The target is a histidine kinase from Streptomyces.

Target sequence: MLTVLVLASIARAPRLIAQAESVSEVHVLSHTHDSTLALARARILLPDVFVIDLSAVFAPDSATVVHQARQVRPPCTVVVHADDHVIGVIAPDAAVAPASTDVQGGLDDTLRRLNGARS

Starting binder sequence: SEEELKKELRKAVKKIEKTLKELPEDASEEEVRKAAEELLEELPKVYRALIELRRRRIISRREYEKKFAAADKFLEALVKRAPEIFFEDN

The predicted pose of the binder on its target:
């Protein structure tokens, strides 16, 4: 079971959740539009994947929130999503660059690959 | 067992409720930090128990969503009272 947290605007979250949960063995634990609350939830829930959609409200900005998400321990995979596609996947052991650069496609395809890599 | 999951859930919720109720609005930073540490220990137990109870279909989806949202309110209260413990720098 791959567990997922979603940070996205209220308007976009339902579609992202539906896409994520369409994937076998994927469960969305919770979602919010507030980056501060999302980071707190990540520290408590310790998800496998933290989806950061750029529609969310960031404090102070998305780059800082992505960096802070990578500081959660044990580290999760950070998936950066915009509009209808994934624009970045940052593996938990990545030091500088994402393990799968230029990941393109929908959230469901990305989660399918991540879940398959774990089996 | 099913009864052990429910017992642990109730125990963790009671501890969280007591900790929040006993934390005065004018509490010192040390008192807030201690309360936050206890919540950080107990909240994962609540979420994990709810996830397992739902996975086993012991609770309905409606009850799962309701109780999960209630647990989120505990987390929101903690973030409001002690944001620096979660986000000490920028």

Every structure here, and every verdict on whether a mutation helps, harms or preserves binding, is computed rather than measured.

## Mutant 1

What is your best estimate: does R48M+Y64F strengthen, weaken or preserve binding? It weakens it, by this prediction. The binder's Tyr64, on helix 3, lies against the target's His27 and hydrogen-bonds to it, while Arg48, on helix 2, only grazes the target's Leu45 and Leu46. Phenylalanine lacks the tyrosine hydroxyl, so a lost hydrogen bond is plausible, but the mutant cannot be placed reliably on the target and either mutation could be responsible.

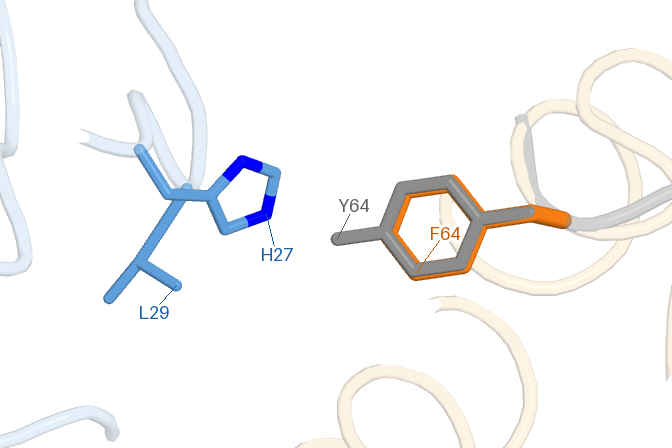
Y64F is overlaid on the earlier pose, with the old side chain gray, the new one orange, and the target's His27 and Leu29 blue. These views use one predicted model apiece and draw its polar contacts as dashes; the description keeps to bonds found in a majority of the models.

## Mutant 2

Does R55L+D72E+I85M improve recognition of the target? No, predicted recognition worsens. The binder's Asp72, on helix 3, forms a salt bridge with the target's Arg41, whereas its Arg55 and Ile85 make only glancing contact. Glutamate keeps the charge but reaches farther, which may suit the bridge poorly. With three mutations and no dependable bound structure, that remains a guess.

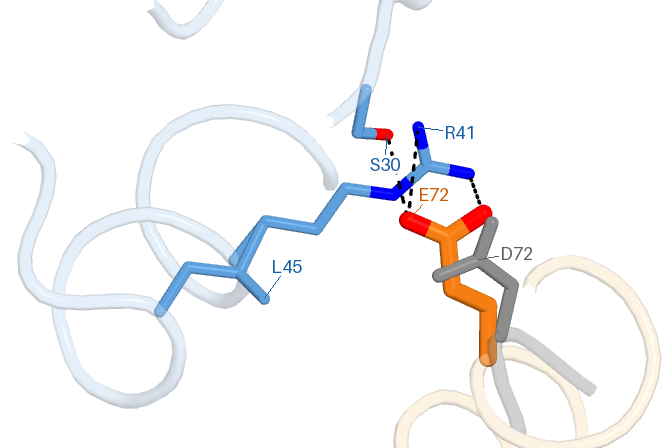
D72E is shown with the target's Ser30, Arg41 and Leu45.

## Mutant 3

What does F68I do to the interaction? Nothing notable; the modelled interaction holds. Phe68, on the binder's helix 3, rests against the target's Leu29, Ser30 and Leu45, while the smaller isoleucine just brushes Leu29. The ring's packing seems dispensable here, but with no gain, Phe68 stays.

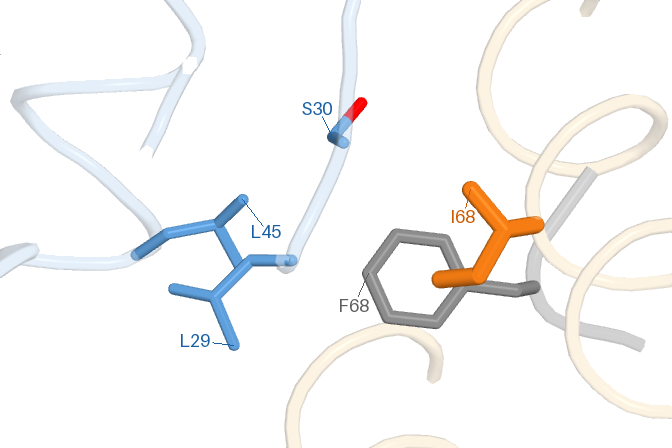
F68I is shown with the target's Leu29, Ser30 and Leu45.

## Mutant 4

Would you expect F86I to strengthen, weaken or preserve binding? It preserves it, by this estimate. The binder's loop residue Phe86 lies against the target's Ala40, Arg43 and Ile44, and its backbone hydrogen-bonds to Arg43. Isoleucine keeps that bond and the Ala40 contact, which may be enough. The mutation is not carried forward.

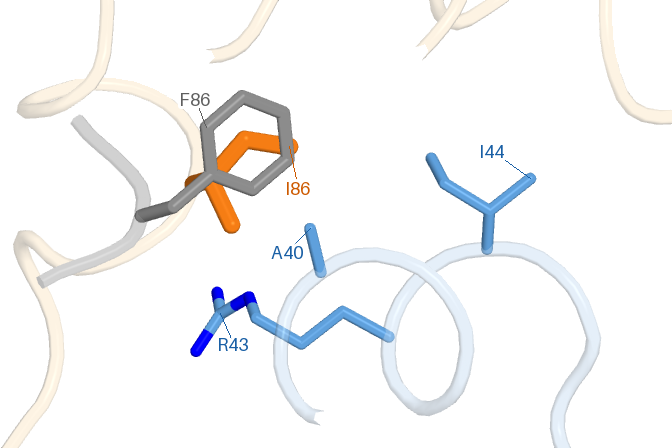
F86I appears beside the target's Ala40, Arg43 and Ile44.

## Mutant 5

Does L40F+E88R confer better recognition? No; predicted recognition is about the same. On the binder's helix 2, Leu40 meets the target's Ile44, and phenylalanine also reaches its Arg43. In the binder's loop, position 88 trades a faint touch on the target's Arg43 for one on Gln68. The added packing brings no evident benefit, and the starting design remains the best so far.

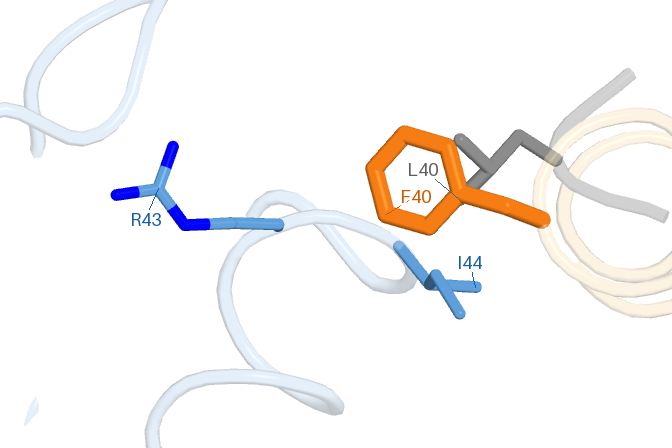
L40F is shown with the target's Arg43 and Ile44.

## Mutant 6

What happens to the interaction with L43Y+Y47I+R81Q? It is predicted to loosen. On the binder's helix 2, Tyr47 covers the target's hydrophobic Ile44 and Leu45, and Leu43 skims Ile44. The binder's Arg81 has no lasting contact. Isoleucine may cover this patch less well, or tyrosine at 43 may crowd it, but no trustworthy pose emerges to tell us which.

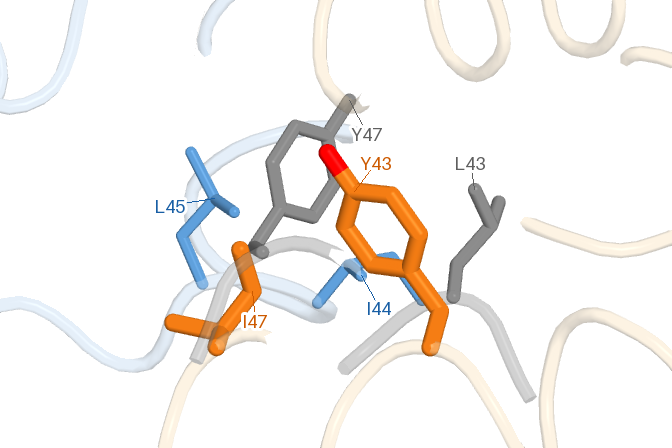
Y47I and L43Y appear with the target's Ile44 and Leu45.

## Mutant 7

Is Y64L+F86I+F87E likely to strengthen, weaken or preserve binding? It weakens it, by this estimate, and the binder's placement becomes uncertain. F86I was tolerated alone, so suspicion falls on the other mutations or the combination. Leucine cannot repeat Tyr64's hydrogen bond to the target's His27, and glutamate puts a charge where the binder's Phe87 lay against the target's Thr36 and Leu39.

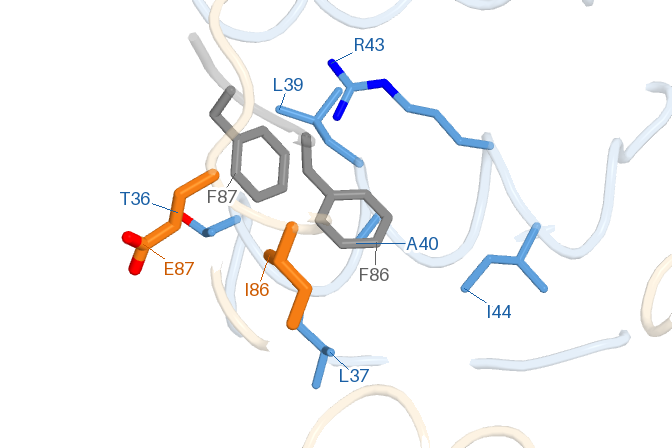
F86I and F87E are shown with the target's Thr36, Leu37, Leu39, Ala40, Arg43 and Ile44.

## Mutant 8

Does R48N+F68Y help the binder recognize its target? No, computed recognition worsens, with no convincing bound arrangement. Tyrosine adds a hydroxyl to a ring that sat against the target's Leu29, Ser30 and Leu45. Since isoleucine was tolerated there, extra bulk or polarity may be the trouble. Yet the binder also loses Arg48, as in mutant 1, so the cause stays open.

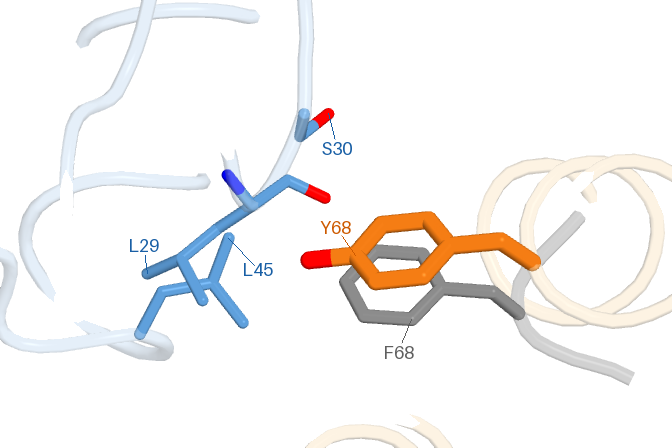
F68Y appears beside the target's Leu29, Ser30 and Leu45.

## Mutant 9

What does L75N+E76L+F87L do to the interaction? It tightens it greatly in the prediction, and this becomes the best design so far. On the binder's helix 3, Leu75 lay across the target's Leu37, Ala40, Arg41 and Ile44; asparagine instead sits against Ala40 and hydrogen-bonds to its backbone. Leucine at 76 gives the target's Leu37 a hydrophobic partner in place of a charged one. In the binder's loop, Leu87 gives up Phe87's hold on the target's Thr36 and Leu39.

The binder also shifts. Its Leu43 takes over from Leu40 on the target's Ile44, its Phe68 and Asp72 gain packing on the target's Arg41 and Leu37 respectively, and its Tyr64 leaves the target's His27. This mutant alone cannot divide the credit among the three mutations.

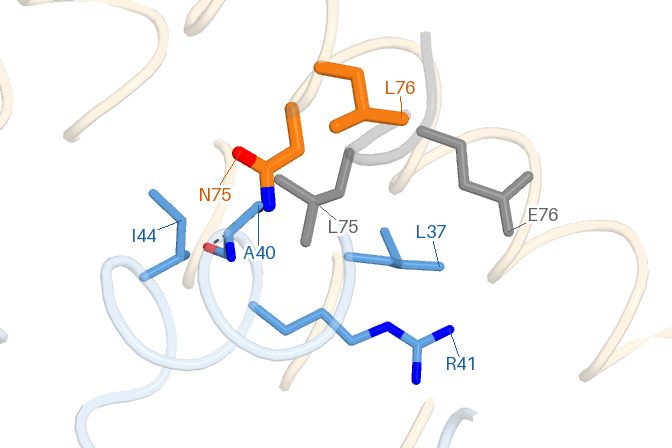
L75N and E76L are shown with the target's Leu37, Ala40, Arg41 and Ile44.

## Mutant 10

Would you estimate that L76E strengthens, weakens or preserves binding? It weakens it sharply, by this prediction, leaving no reliable pose. This single reversal shows that the best design so far depends on its Leu76, probably because the target's Leu37 is better covered by hydrocarbon than by a carboxylate that prefers water.

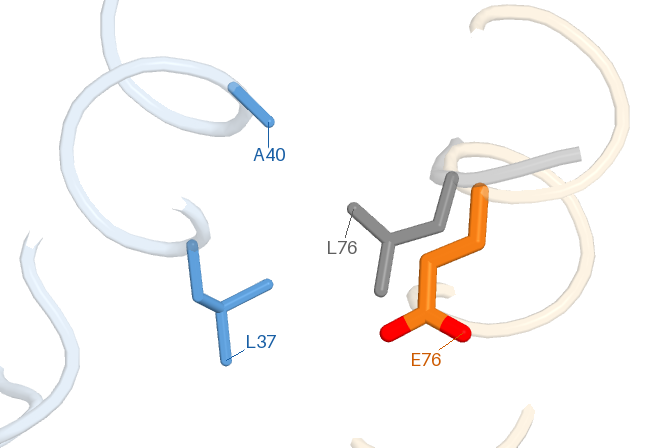
L76E is overlaid on the earlier pose beside the target's Leu37 and Ala40.

## Mutant 11

Does L76V improve recognition? No, predicted recognition worsens, though less than with glutamate. Valine is hydrophobic but shorter, and it scarcely reaches the target's Leu37, against which leucine packed. Position 76 of the binder appears to need reach as well as a nonpolar surface.

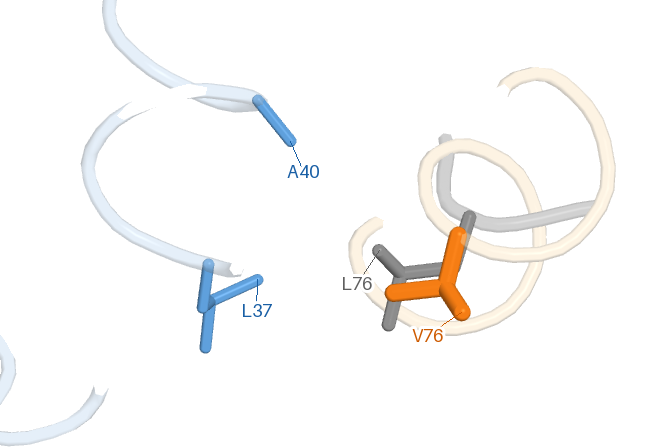
L76V is shown with the target's Leu37 and Ala40.

## Mutant 12

How does N75E affect the interaction? It loosens the modelled interaction greatly, and no clear docking remains. The amide of the binder's Asn75 can donate a hydrogen bond to the backbone carbonyl of the target's Ala40. Charged glutamate cannot, and it is longer too, which likely explains the loss.

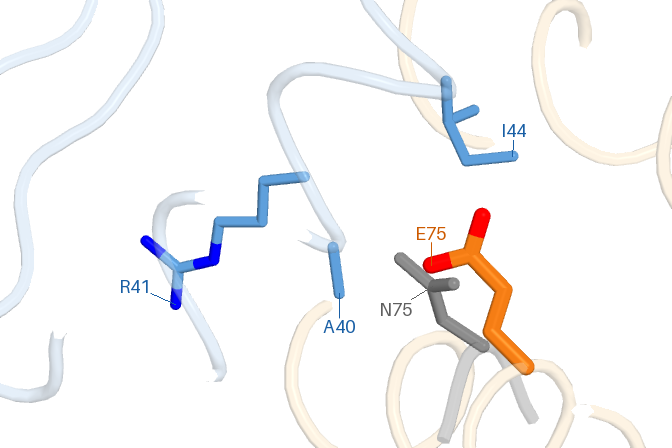
N75E is overlaid on the earlier pose with the target's Ala40, Arg41 and Ile44.

## Mutant 13

What is your estimate for R48Y+E88R: stronger, weaker or unchanged binding? Stronger, by this prediction, and both mutations join the best design so far. On the binder's helix 2, Arg48 only grazed the target's Leu45. Tyrosine lays its ring against the target's Leu29 and Leu45 and hydrogen-bonds to the Leu45 backbone. The binder's position 88 has no persistent contact before or after, so Tyr48 is the likelier contributor, although it is not tested alone.

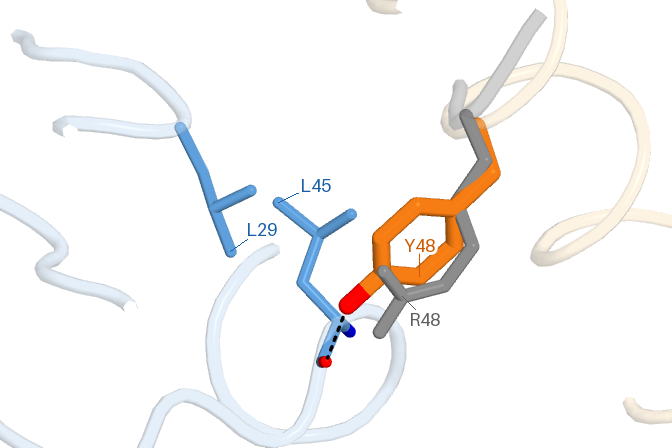
R48Y appears with the target's Leu29 and Leu45.

## Mutant 14

Does L43Y+Y48A+F86I confer improved recognition? No, computed recognition is far worse, and the bound structure is uncertain. Alanine cannot supply Tyr48's packing or its hydrogen bond to the target's Leu45. The binder also swaps Leu43, on the target's Ile44, for a bulkier residue, and loses the Phe86 ring from the target's Arg43. Any of these may contribute.

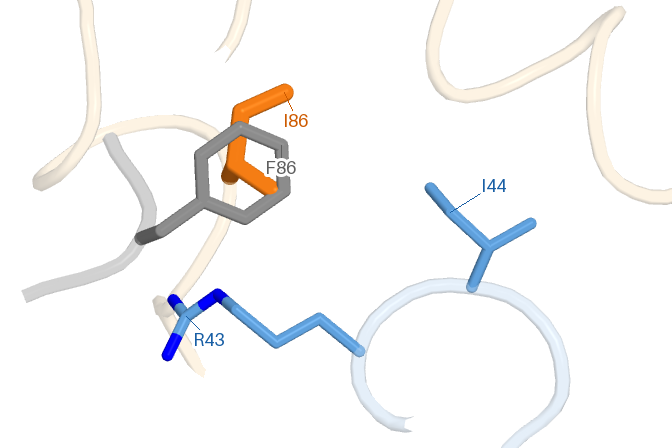
F86I is overlaid on the earlier pose beside the target's Arg43 and Ile44.

## Mutant 15

What does Y47F+R88L do to the interaction? It is predicted to loosen it severely, with no credible pose. Phenylalanine retains the ring that the binder's Tyr47 sets against the target's Ile44 and Leu45, and the binder's Arg88 had no stable partner to lose. The contacts do not explain this result.

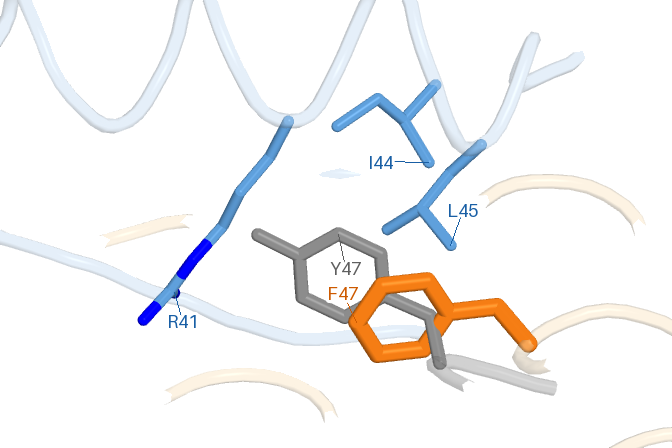
Y47F is shown with the target's Arg41, Ile44 and Leu45.

## Mutant 16

Will Y48G+Y64R+L76F strengthen, weaken or preserve binding? It weakens it, by this estimate. The binder's Arg64 hydrogen-bonds to the backbone of the target's Leu29, which tyrosine only brushed, and its Phe76 spreads beyond the target's Leu37 to Thr36 and Ala40. Glycine, however, loses Tyr48's grip on the target's Leu29 and Leu45 and tends to destabilize helices. Those costs may outweigh the new contacts.

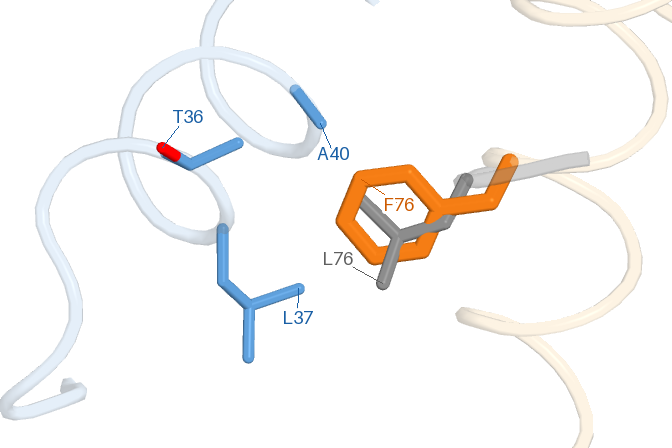
L76F appears beside the target's Thr36, Leu37 and Ala40.

## Mutant 17

Is recognition improved by Y48E+D72E? No, predicted recognition falls steeply, and the binder finds no well-defined position. Glutamate at 48 brings a charge to where tyrosine covered the target's Leu29 and Leu45. Lengthening the binder's Asp72 may also disturb its salt bridge to the target's Arg41 and its packing on Leu37. Both mutants carrying D72E fare poorly, but neither isolates it.

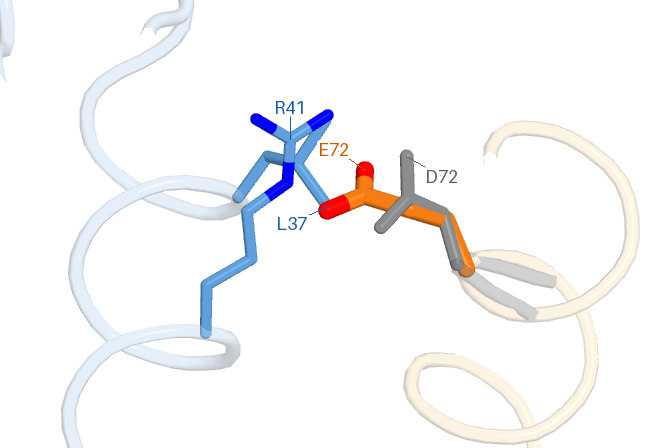
D72E is overlaid on the earlier pose with the target's Leu37 and Arg41.

## Mutant 18

What does V79Y do to the interaction? It tightens the modelled interaction, and the mutation is kept. Val79, on the binder's helix 3, hardly reached the target's Ala40, whereas the larger tyrosine rests against its Thr36. Elsewhere, the binder's Leu40 and Phe86 gain packing on the target's Arg43 and Ala40 respectively, its Glu84 backbone hydrogen-bonds to the target's Arg73, and its Arg55 leaves the target's His27. The benefit may come from both the new ring contact and these adjustments.

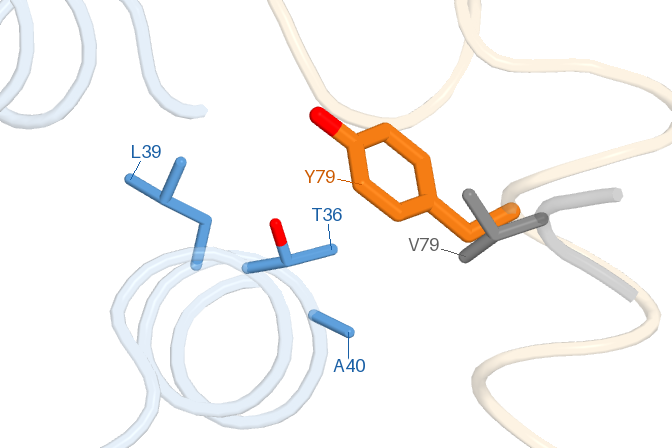
V79Y is shown with the target's Thr36, Leu39 and Ala40.

## What the target wants

The best design overall carries R48Y+L75N+E76L+V79Y+F87L+E88R. It is predicted to bind far better than the starting design, and its interface is modelled with confidence.

Final binder sequence: SEEELKKELRKAVKKIEKTLKELPEDASEEEVRKAAEELLEELPKVYYALIELRRRRIISRREYEKKFAAADKFNLALYKRAPEIFLRDN

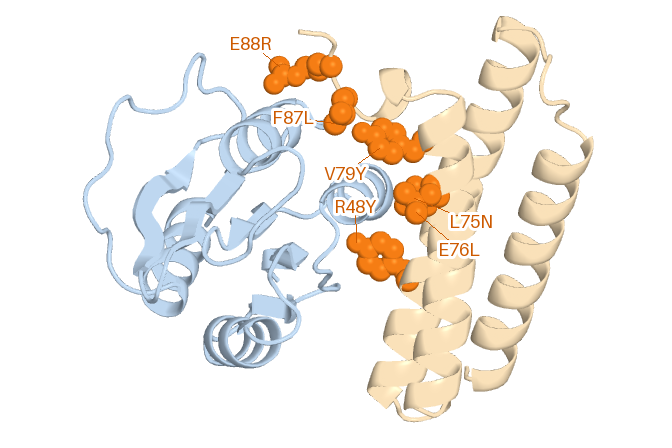
The final complex shows the target in pale blue and the binder in pale orange, with side chains that differ from the start as orange spheres.

So what should a binder offer this target? On helix 2, the predictions favor hydrophobic and aromatic cover for the target's Leu29, Ile44 and Leu45, supplied by the binder's Leu43, Pro44, Tyr47, Tyr48 and Ile51. Tyrosine seems suited to position 48 because it both packs and bonds to the target's backbone.

On helix 3, they favor aspartate at 72 for the target's Arg41, a compact hydrogen-bond donor at 75 for its Ala40 backbone, a hydrophobic side chain with leucine's reach at 76 for its Leu37, and tyrosine at 79 for its Thr36. The binder's loop, from Glu84 to Arg88, ends up along the target's Arg43 and its stretch from Arg70 to Arg73, largely through backbone hydrogen bonds, although the value of that final arrangement is untested.

The clearest things to avoid, by these predictions, are glutamate at binder position 75 or 76 and the shorter valine at 76. Replacing Tyr47, Tyr48 or Asp72 also looks risky, though that evidence comes only from combined mutations.